Nanobody edits against a response regulator receiver protein, mutant by mutant

The target is the response regulator receiver protein from Geotalea uraniireducens, possibly just one domain of it.

Target sequence: MFLRPELMDEKIRRCRLSAKRIVVVDDSRVVLSVVTDILEAAGHNAVATQSGIEANTYIYGQHPPDLILLDVEMPLLNGDKKASIYKADLHLKKTPIILMSHKTDAEMEELCQSSGADGYILKPFEKDALLELLRKYC

Starting nanobody, residues numbered straight through from 1: DVQLQASGGGSVQAGGSLRLSCVASQNLFPLAVMGWYRQVPGSQRERVALIFGGNTNYAGSVEGRFTISRDNAKNSIYLQMNNLKPEDSAVYYCRAIDDNDYWGQGTQVTVSS

Predicted structure:
Amino acid sequence: MFLRPELMDEKIRRCRLSAKRIVVVDDSRVVLSVVTDILEAAGHNAVATQSGIEANTYIYGQHPPDLILLDVEMPLLNGDKKASIYKADLHLKKTPIILMSHKTDAEMEELCQSSGADGYILKPFEKDALLELLRKYC
Amino acid sequence: DVQLQASGGGSVQAGGSLRLSCVASQNLFPLAVMGWYRQVPGSQRERVALIFGGNTNYAGSVEGRFTISRDNAKNSIYLQMNNLKPEDSAVYYCRAIDDNDYWGQGTQVTVSS
């Protein structure tokens, strides 16, 4: 089937209606760039920030995100503590929170248990690992 | 370390009005999320109104009746509550979120029918 411009506009429109709004918080510009590129190529709206304070304005806004990716090793704020704060808010109860870290699987399983985070992904991560995580939680 | 002091609660008949105030002990970042939550016994605290970066967010049950405002010069937020209903009865807590999560001690609002 030959795709026409108006058919591409309809696909973009459908993608926007089903597109997920994902907030990514990480102190590394490289990580943010890689994650953003992968998420947007998959048709999602990525909101990336290096700032925990700025992240709050995207997370506590009128519409909660569909997913939060949250770095554990930020210098000013522990991501696992931040996950606990978000999970305690009733309006964020259904928003999946995924921790990002260089730690081991055993360490991350413990951090998810204690923080209430819904899962984790280990750094360095590959495109396929992130896409599989999106399929599971989006 | 930031402390939040909430005040202005009390008893009022349905249809009445109250204005809650919350004063922070120190200046907060301009991007800090501030707002009001409420809790009835046996339930989790639920969001009532937030103010952040020039934007506001209201629970559907209070929209059109409650107005949140911020006065940065006084390190304060306010909740003007109009046309109060018995289901608005709760302890109202102010909250500030920057890199940390701060809660006030709460102020009781009681609306009689």
């Amino acid at each position: 089937m030959f795709l026409r411009p108006e058919l591409m506009d309809e696909k973009i429109r459908r993608c926007r209606l089903s597109a997920k709004r994902i907030v990514v918080v990480d102190d590394s510009r490289v990580v943010l760039s890689v994650v953003t590129d992968i998420l947007e190529a998959a048709g999602h709206n990525a909101v990336a920030t290096q700032s925990g304070i700025e992240a709050n304005t995207y997370i506590y806004g009128q519409h909660p995100p569909d997913l939060i990716l949250l770095d554990v090793e930020m210098p000013l704020l522990n991501g696992d503590k931040k996950a606990s704060i978000y999970k305690a808010d009733l309006h964020l109860k259904k928003t999946p929170i995924i921790l990002m870290s260089h730690k081991t699987d055993a360490e991350m399983e413990e951090l998810c248990q204690s923080s209430g985070a819904d899962g984790y992904i280990l750094k360095p991560f590959e495109k396929d690992a992130l896409l599989e995580l999106l399929r599971k939680y989006c | 370390d930031v402390q939040l002091q909430a005040s202005g609660g009390g008893s009022v008949q349905a249809g009445g009005s109250l204005r809650l105030s919350c004063v922070a002990s120190q200046n907060l970042f301009p991007l800090a999320v501030m707002g009001w939550y409420r809790q009835v016994p046996g339930s989790q605290r639920e969001r009532v109104a937030l103010i952040f970066g020039g934007n506001t967010n209201y629970a559907g049950s209070v929209e059109g009746r409650f107005t949140i405002s911020r006065d940065n010069a006084k390190n304060s937020i306010y909740l003007q509550m109009n046309n109060l209903k018995p289901e608005d009865s709760a302890v109202y807590y102010c909250r500030a979120i920057d890199d940390n999560d701060y809660w006030g001690q709460g102020t009781q609002v009681t609306v009689s029918s």

Every structure here is a computed model, and every effect on binding is a computer's estimate from the modelled interface, not a lab result.

1. The first mutant carried two edits, Leu31Ser and Asp99Phe. Leu31 sits in the binder's CDR1 and packed against the target's Thr57. Asp99 is in CDR3, where it lay against the target's Ile53. With both edits in place, binding was predicted to fall, clearly but not drastically, so the starting design stayed the baseline. The model gave no trustworthy placement for either new side chain, so there are no new contacts to read. A plausible reason is a poor match in size and polarity: serine gives up leucine's greasy surface, and phenylalanine is far bulkier than aspartate.

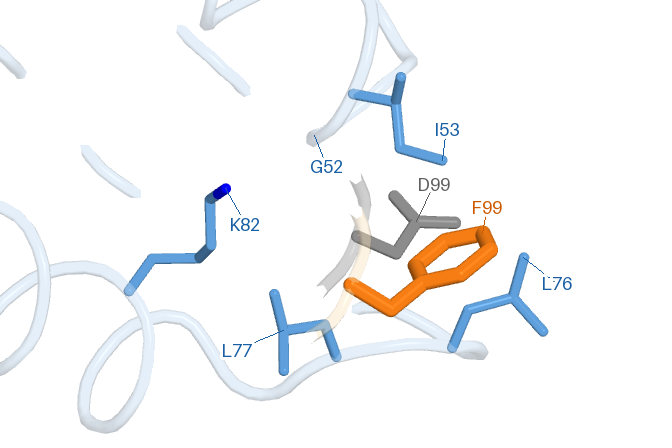
Close-up of Asp99Phe, with the old side chain in gray, the new one in orange, and the target's Gly52, Ile53, Leu76, Leu77 and Lys82 in blue. Each close-up shows one of several predicted models, with close polar atoms joined by dashes; the text counts only contacts that most of the models share.

2. Next came Leu31Ile with Asp99Ser, at the same two binder positions. The old residues were again Leu31 on the target's Thr57 and Asp99 on its Ile53. Against the baseline, this pair likely lost on binding, and by a wide margin, so nothing was carried forward. Neither new residue could be placed reliably. Isoleucine is about as greasy as leucine, so the more obvious suspect is serine, which is shorter than aspartate and may not have filled its place. The two edits were not separated, so that remains a guess.

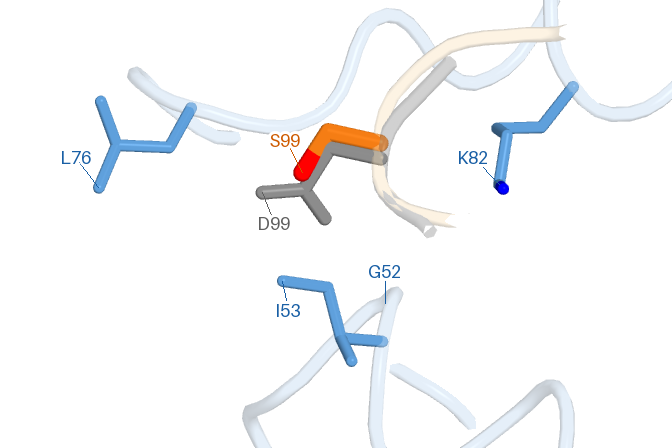
Close-up of Asp99Ser, with the target's Gly52, Ile53, Leu76 and Lys82.

3. This mutant paired Ile97Val with Asp101Ile, both in the binder's CDR3. Ile97 packed on the target's Tyr60, and Asp101 sat against the target's Ile85. The two edits together likely disfavored complex formation, strongly, and the baseline was unchanged. The new contacts could not be read with any confidence. Valine is only slightly smaller than isoleucine, whereas Asp101Ile swaps a charged side chain for a greasy one. The second is the larger chemical change and may have done more of the harm, although the model does not show how.

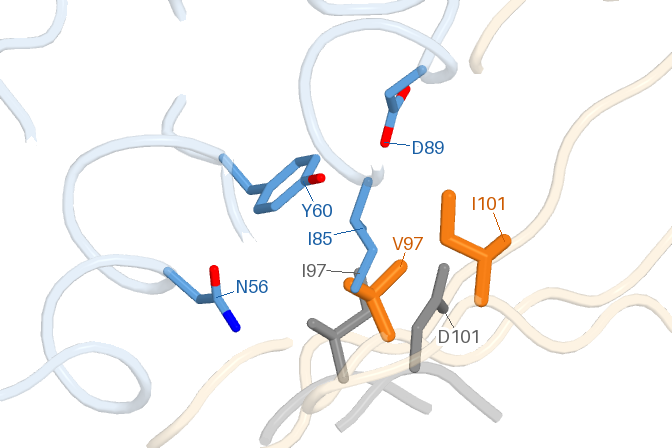
Close-up of Ile97Val and Asp101Ile, with the target's Asn56, Tyr60, Ile85 and Asp89.

4. Here the edits were Leu31Phe in CDR1 and Leu50Tyr in CDR2. In the baseline, Leu31 packed on the target's Thr57 and Leu50 on its Tyr60. With both changes, the binder may well have bound the target far less avidly, according to the prediction, and the baseline held. No dependable contacts came out for Phe31 or Tyr50. Both edits put a larger aromatic ring where a leucine had been, so crowding is a reasonable inference, but the pair doesn't say which ring was the problem.

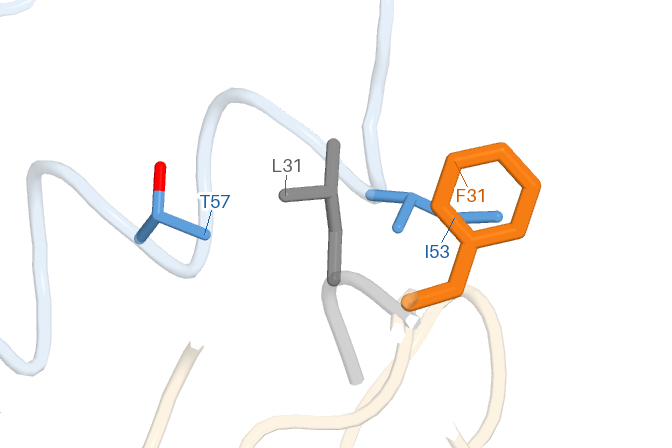
Close-up of Leu31Phe, laid onto the earlier design's pose, with the target's Ile53 and Thr57.

5. The edits were Phe29Leu in CDR1 and Asp101Tyr in CDR3. Phe29 packed on the target's Ile53, and Asp101 on its Ile85. With the two in place, binding was predicted to drop sharply, and the baseline stayed as it was. The modelled pose was too uncertain to assign contacts to Leu29 or Tyr101. Phe29Leu keeps a greasy side chain, while Asp101Tyr removes a negative charge and adds a bulky ring. The loss of that charge is one possible reason, as in the Asp101Ile mutant.

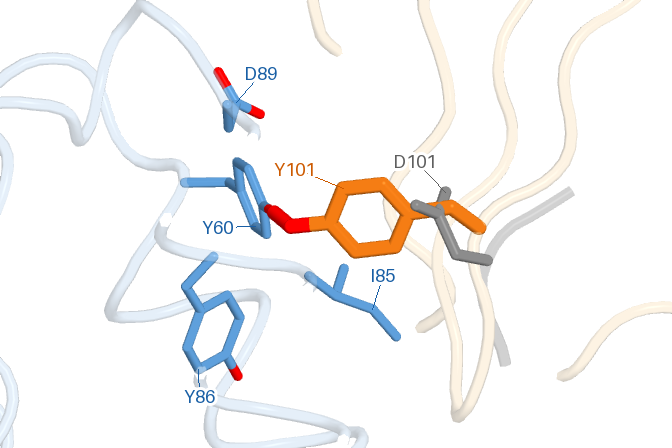
Close-up of Asp101Tyr, with the target's Tyr60, Ile85, Tyr86 and Asp89.

6. This one combined Val33Tyr and Asp101Thr. Val33, in CDR1, packed on the target's Asn56 and Tyr60, and Asp101 again lay against Ile85. Against the baseline, the pair likely lost on binding by a large margin, and neither edit was kept. Neither replacement settled into a believable position. Tyrosine is much larger than valine, so it may simply not have fitted against Asn56 and Tyr60. Threonine, for its part, is polar but uncharged, so aspartate's charge was lost here too.

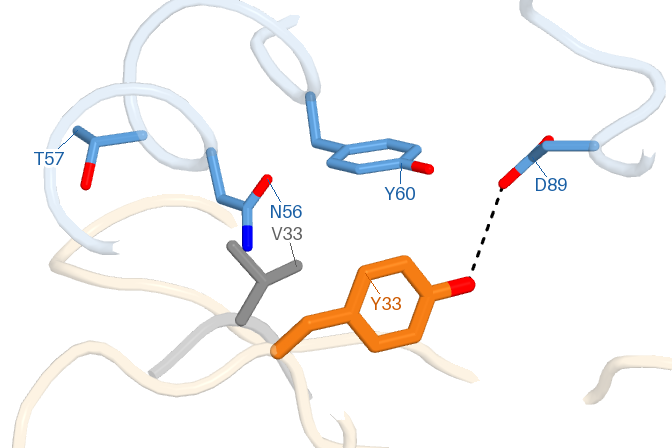
Close-up of Val33Tyr, with the target's Asn56, Thr57, Tyr60 and Asp89.

7. Leu31Phe came back, this time with Arg95Lys in CDR3. Leu31 packed on the target's Thr57, and Arg95 formed a salt bridge with the target's Asp89. Together the edits likely disfavored complex formation, again strongly, and the baseline did not move. The model offered no firm contacts for Phe31 or Lys95. Lysine keeps the positive charge, so charge alone doesn't account for the drop. The bulkier ring at 31, also present in mutant 4, may have contributed, but neither mutant isolates it.

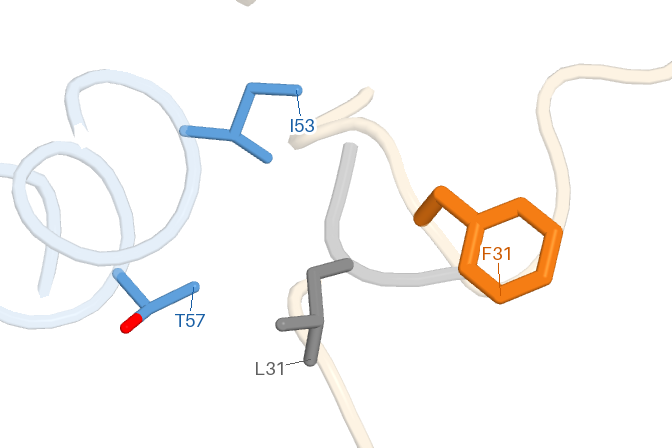
Close-up of Leu31Phe, laid onto the earlier design's pose, with the target's Ile53 and Thr57.

8. The edits were Val33Phe and Asp101Lys. Val33 packed on the target's Asn56 and Tyr60, and Asp101 on its Ile85. With this pair, the binder may well have bound the target much less avidly, by the model's estimate, so the baseline was kept. Once more there was no reliable placement for the new residues. Phenylalanine brings a large ring to a spot that held a small valine, and lysine reverses the charge at 101. Either could plausibly hurt, and the result doesn't separate them.

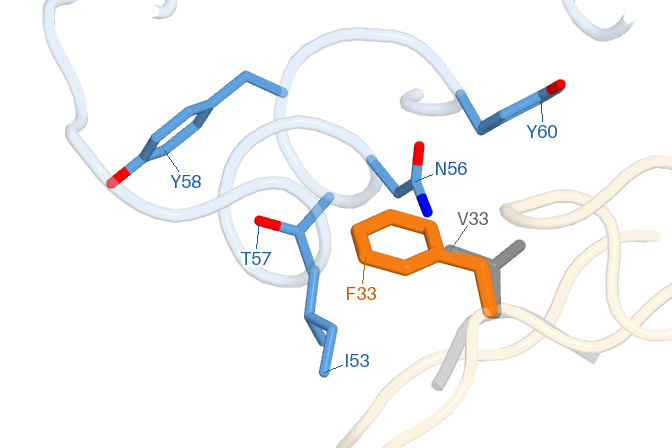
Close-up of Val33Phe, laid onto the earlier design's pose, with the target's Ile53, Asn56, Thr57, Tyr58 and Tyr60.

9. This mutant had Leu31Ile in CDR1 and Phe52Thr in CDR2. Leu31 packed on the target's Thr57, while Phe52 touched Thr57, Tyr60 and Gly61. With both in place, binding was predicted to rise by a large margin, and the mutant became the new baseline. Ile31 made no lasting contact with the target, and Thr52 kept only Tyr60. Phe29 also let go of Ile53. In return, the binder's Asn57 packed on Gly61, and the backbone of its Tyr58 hydrogen-bonded to Gln62. Swapping the big ring at 52 for a small side chain may have let CDR2 sit better, but the pair leaves the credit shared.

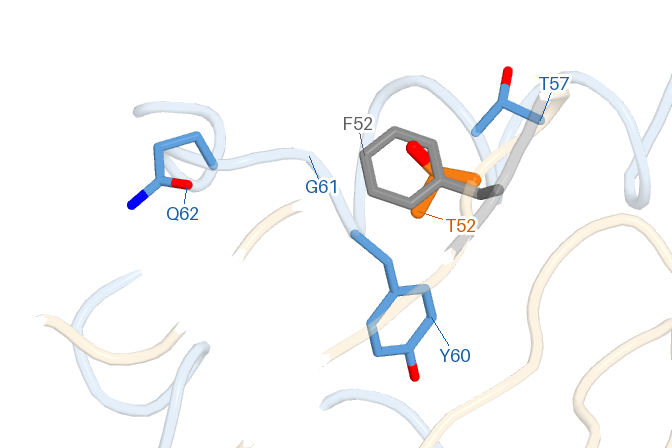
Close-up of Phe52Thr, with the target's Thr57, Tyr60, Gly61 and Gln62.

10. The edits were Pro30Tyr in CDR1 and Thr52Phe in CDR2. Pro30 had no lasting contact with the target, and Thr52 packed on Tyr60. Against the baseline, the pair likely lost on binding, heavily, and both edits were dropped. No contacts could be assigned with confidence. Thr52Phe restored the starting residue, so the fall agrees with the idea that a large ring at 52 is unwelcome. Tyr30 added a second bulky ring, though, and its share is unknown.

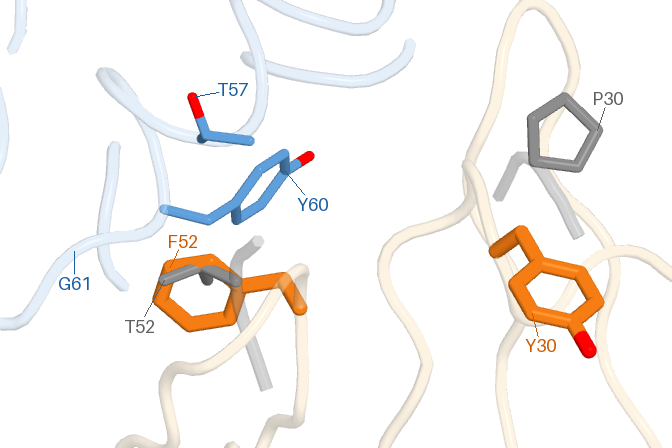
Close-up of Thr52Phe and Pro30Tyr, with the target's Thr57, Tyr60 and Gly61.

11. Two CDR2 edits came together here, Gly53Ser and Asn57Ser. Gly53 only grazed the target's Thr57. The side chain of Asn57 hydrogen-bonded to the backbone of Tyr60 and packed on Gly61 and Gln62. The pair likely disfavored complex formation, plainly rather than severely, and the baseline stayed. Ser53 found no stable contact, and Ser57 kept only Gln62. Thr52 also lost Tyr60, although Arg47 gained a hydrogen bond to the target's His91. The likely reason is that serine is shorter than asparagine and has no amide, so the contacts with Tyr60 and Gly61 went missing.

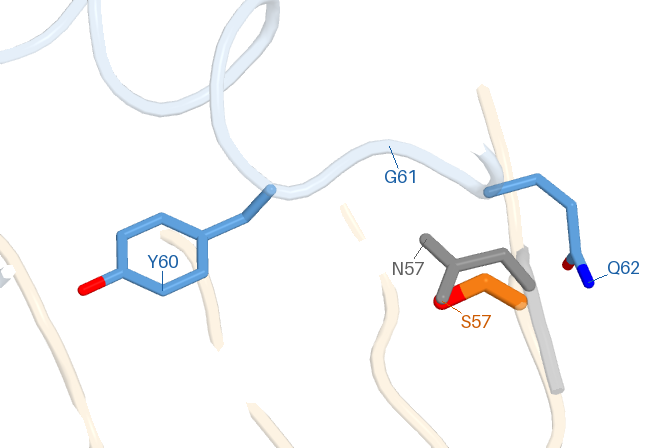
Close-up of Asn57Ser, with the target's Tyr60, Gly61 and Gln62.

12. This mutant carried Phe29Ser in CDR1 and Arg95Tyr in CDR3. By now Phe29 had no steady contact with the target, and Arg95 held its salt bridge with Asp89. With the two edits, the binder may well have bound the target more avidly, a clear predicted gain, and the mutant became the baseline. Tyr95 gave up Asp89 but both packed on Tyr60 and hydrogen-bonded to it. Ser29 now touched Ile53, Ile31 reached Glu54 and Ile97 reached Asn56, while Asn57 lost Gly61. An aromatic side chain suits a neighbor like Tyr60, which may explain part of the gain, but Phe29Ser could have helped too.

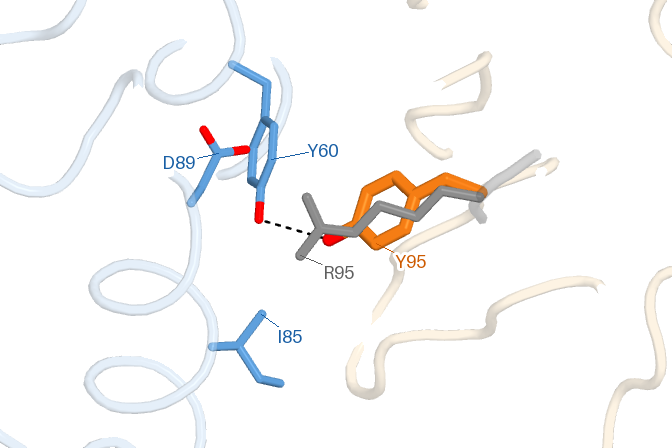
Close-up of Arg95Tyr, with the target's Tyr60, Ile85 and Asp89.

13. The edits were Leu50Ile in CDR2 and Asp101Tyr in CDR3. Leu50 packed on the target's Tyr60, and Asp101 on its Ile85. With both in place, binding was predicted to fall a long way, and the baseline was kept. Neither new side chain had a position worth interpreting. Leucine to isoleucine is a change of shape rather than character, whereas Asp101Tyr again removed the acid, as it had in mutant 5. That makes the second edit the likelier culprit, without proving it.

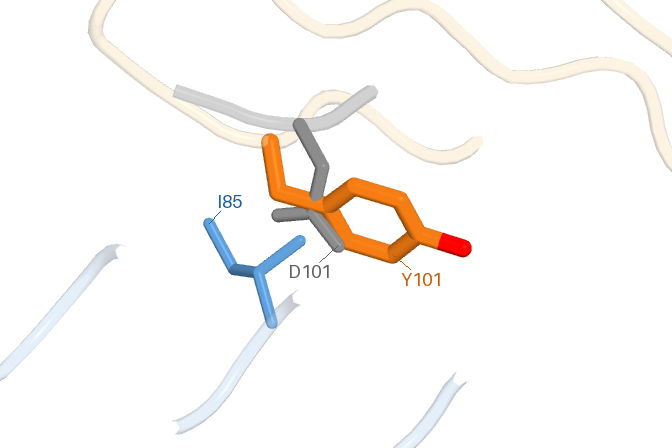
Close-up of Asp101Tyr, with the target's Ile85.

14. Both edits here were in CDR1, Ile31Pro and Val33Ile. Ile31 packed on the target's Ile53 and Glu54, and Val33 on Asn56, Thr57 and Tyr60. Against the baseline, the pair likely lost on binding by a wide margin, and neither was carried on. The new contacts could not be determined. Proline stiffens the backbone, which could have disturbed the loop, and isoleucine is larger than the valine it replaced. The contacts don't say which mattered more.

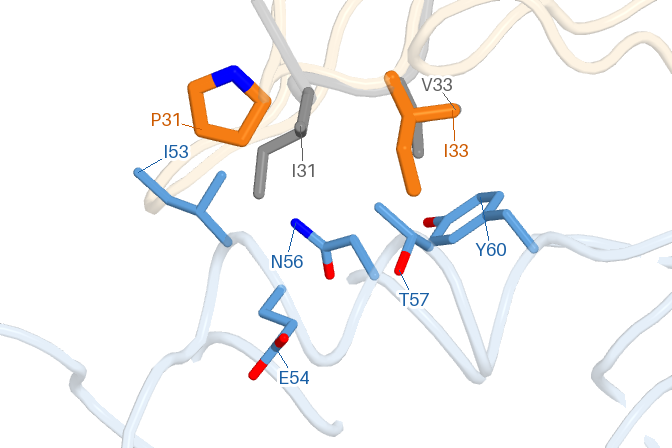
Close-up of Val33Ile and Ile31Pro, laid onto the earlier design's pose, with the target's Ile53, Glu54, Asn56, Thr57 and Tyr60.

15. This mutant combined Ala32Val in CDR1 with Asp99Asn in CDR3. Ala32 brushed the target's Ile53, and Asp99 made only light contact with Ile53, Leu76 and Lys82. The pair likely favored complex formation, a clear predicted improvement, and it became the baseline. Val32 still did no more than brush Ile53. The side chain of Asn99, however, hydrogen-bonded to the backbone of Leu76 and packed on Leu77, while Ile97 gained a backbone hydrogen bond to Asn56 and packed on Lys82. Asparagine is close to aspartate in size but uncharged, which may suit this spot better, though Ala32Val can't be ruled out as a contributor.

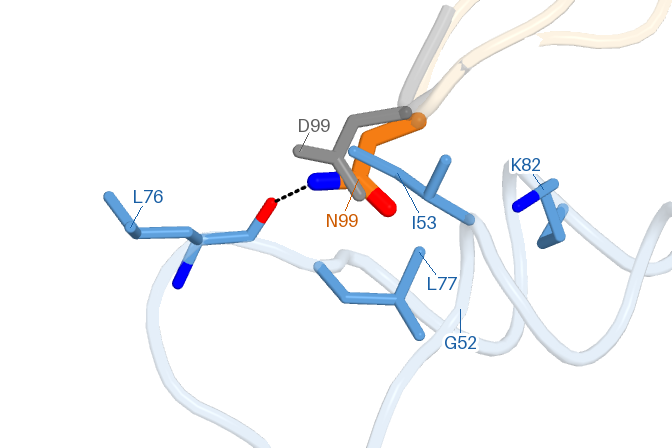
Close-up of Asp99Asn, with the target's Gly52, Ile53, Leu76, Leu77 and Lys82.

That last mutant was the best of the series, predicted to be far better than the starting design. It carries Ser29, Ile31, Val32, Thr52, Tyr95 and Asn99.

Final sequence: DVQLQASGGGSVQAGGSLRLSCVASQNLSPIVVMGWYRQVPGSQRERVALITGGNTNYAGSVEGRFTISRDNAKNSIYLQMNNLKPEDSAVYYCYAIDNNDYWGQGTQVTVSS

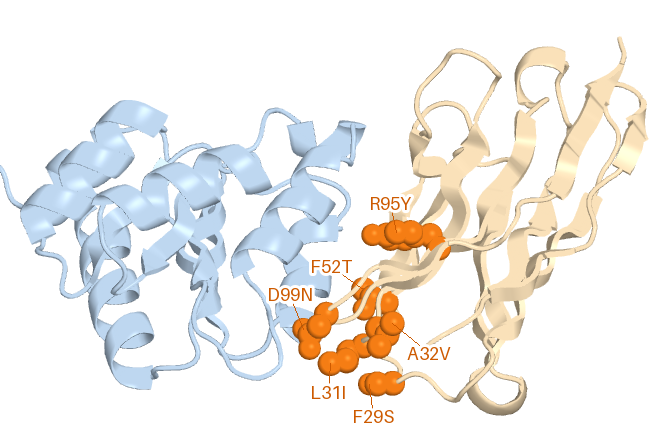
The whole final complex, with the target in pale blue, the binder in pale orange, and the side chains that differ from the start as orange spheres.

So what does this target seem to want from a binder? The predictions favor building around its Tyr60. In the final model Val33, Leu50, Tyr95 and Ile97 all pack on it, and the Asn57 side chain hydrogen-bonds to its backbone. Position 33 looks best with a small greasy residue: tyrosine, phenylalanine and isoleucine all appeared in losing pairs. Position 50 is best left as leucine, and 95 did well as tyrosine. Asparagine is the safer choice at 57.

The target's Asp89 calls for a positive or hydrogen-bonding partner. Arg47 and Tyr37 fill that role in the final model, and neither was ever edited, so keeping them is sensible but untested.

In CDR3, the predictions favor asparagine at 99, where phenylalanine and serine were both in losing pairs. They also favor keeping aspartate at 101. Isoleucine, tyrosine, threonine and lysine all coincided with large predicted losses there, always alongside another edit.

In CDR1 and CDR2, isoleucine at 31 and threonine at 52 arrived together in the largest single gain. Isoleucine was also in one losing pair, so it doesn't guarantee anything. Avoid large rings at 31 and 52, and proline at 31. Since every mutant changed two residues at once, treat each of these as a lean, not a rule, and test single edits before relying on any of them.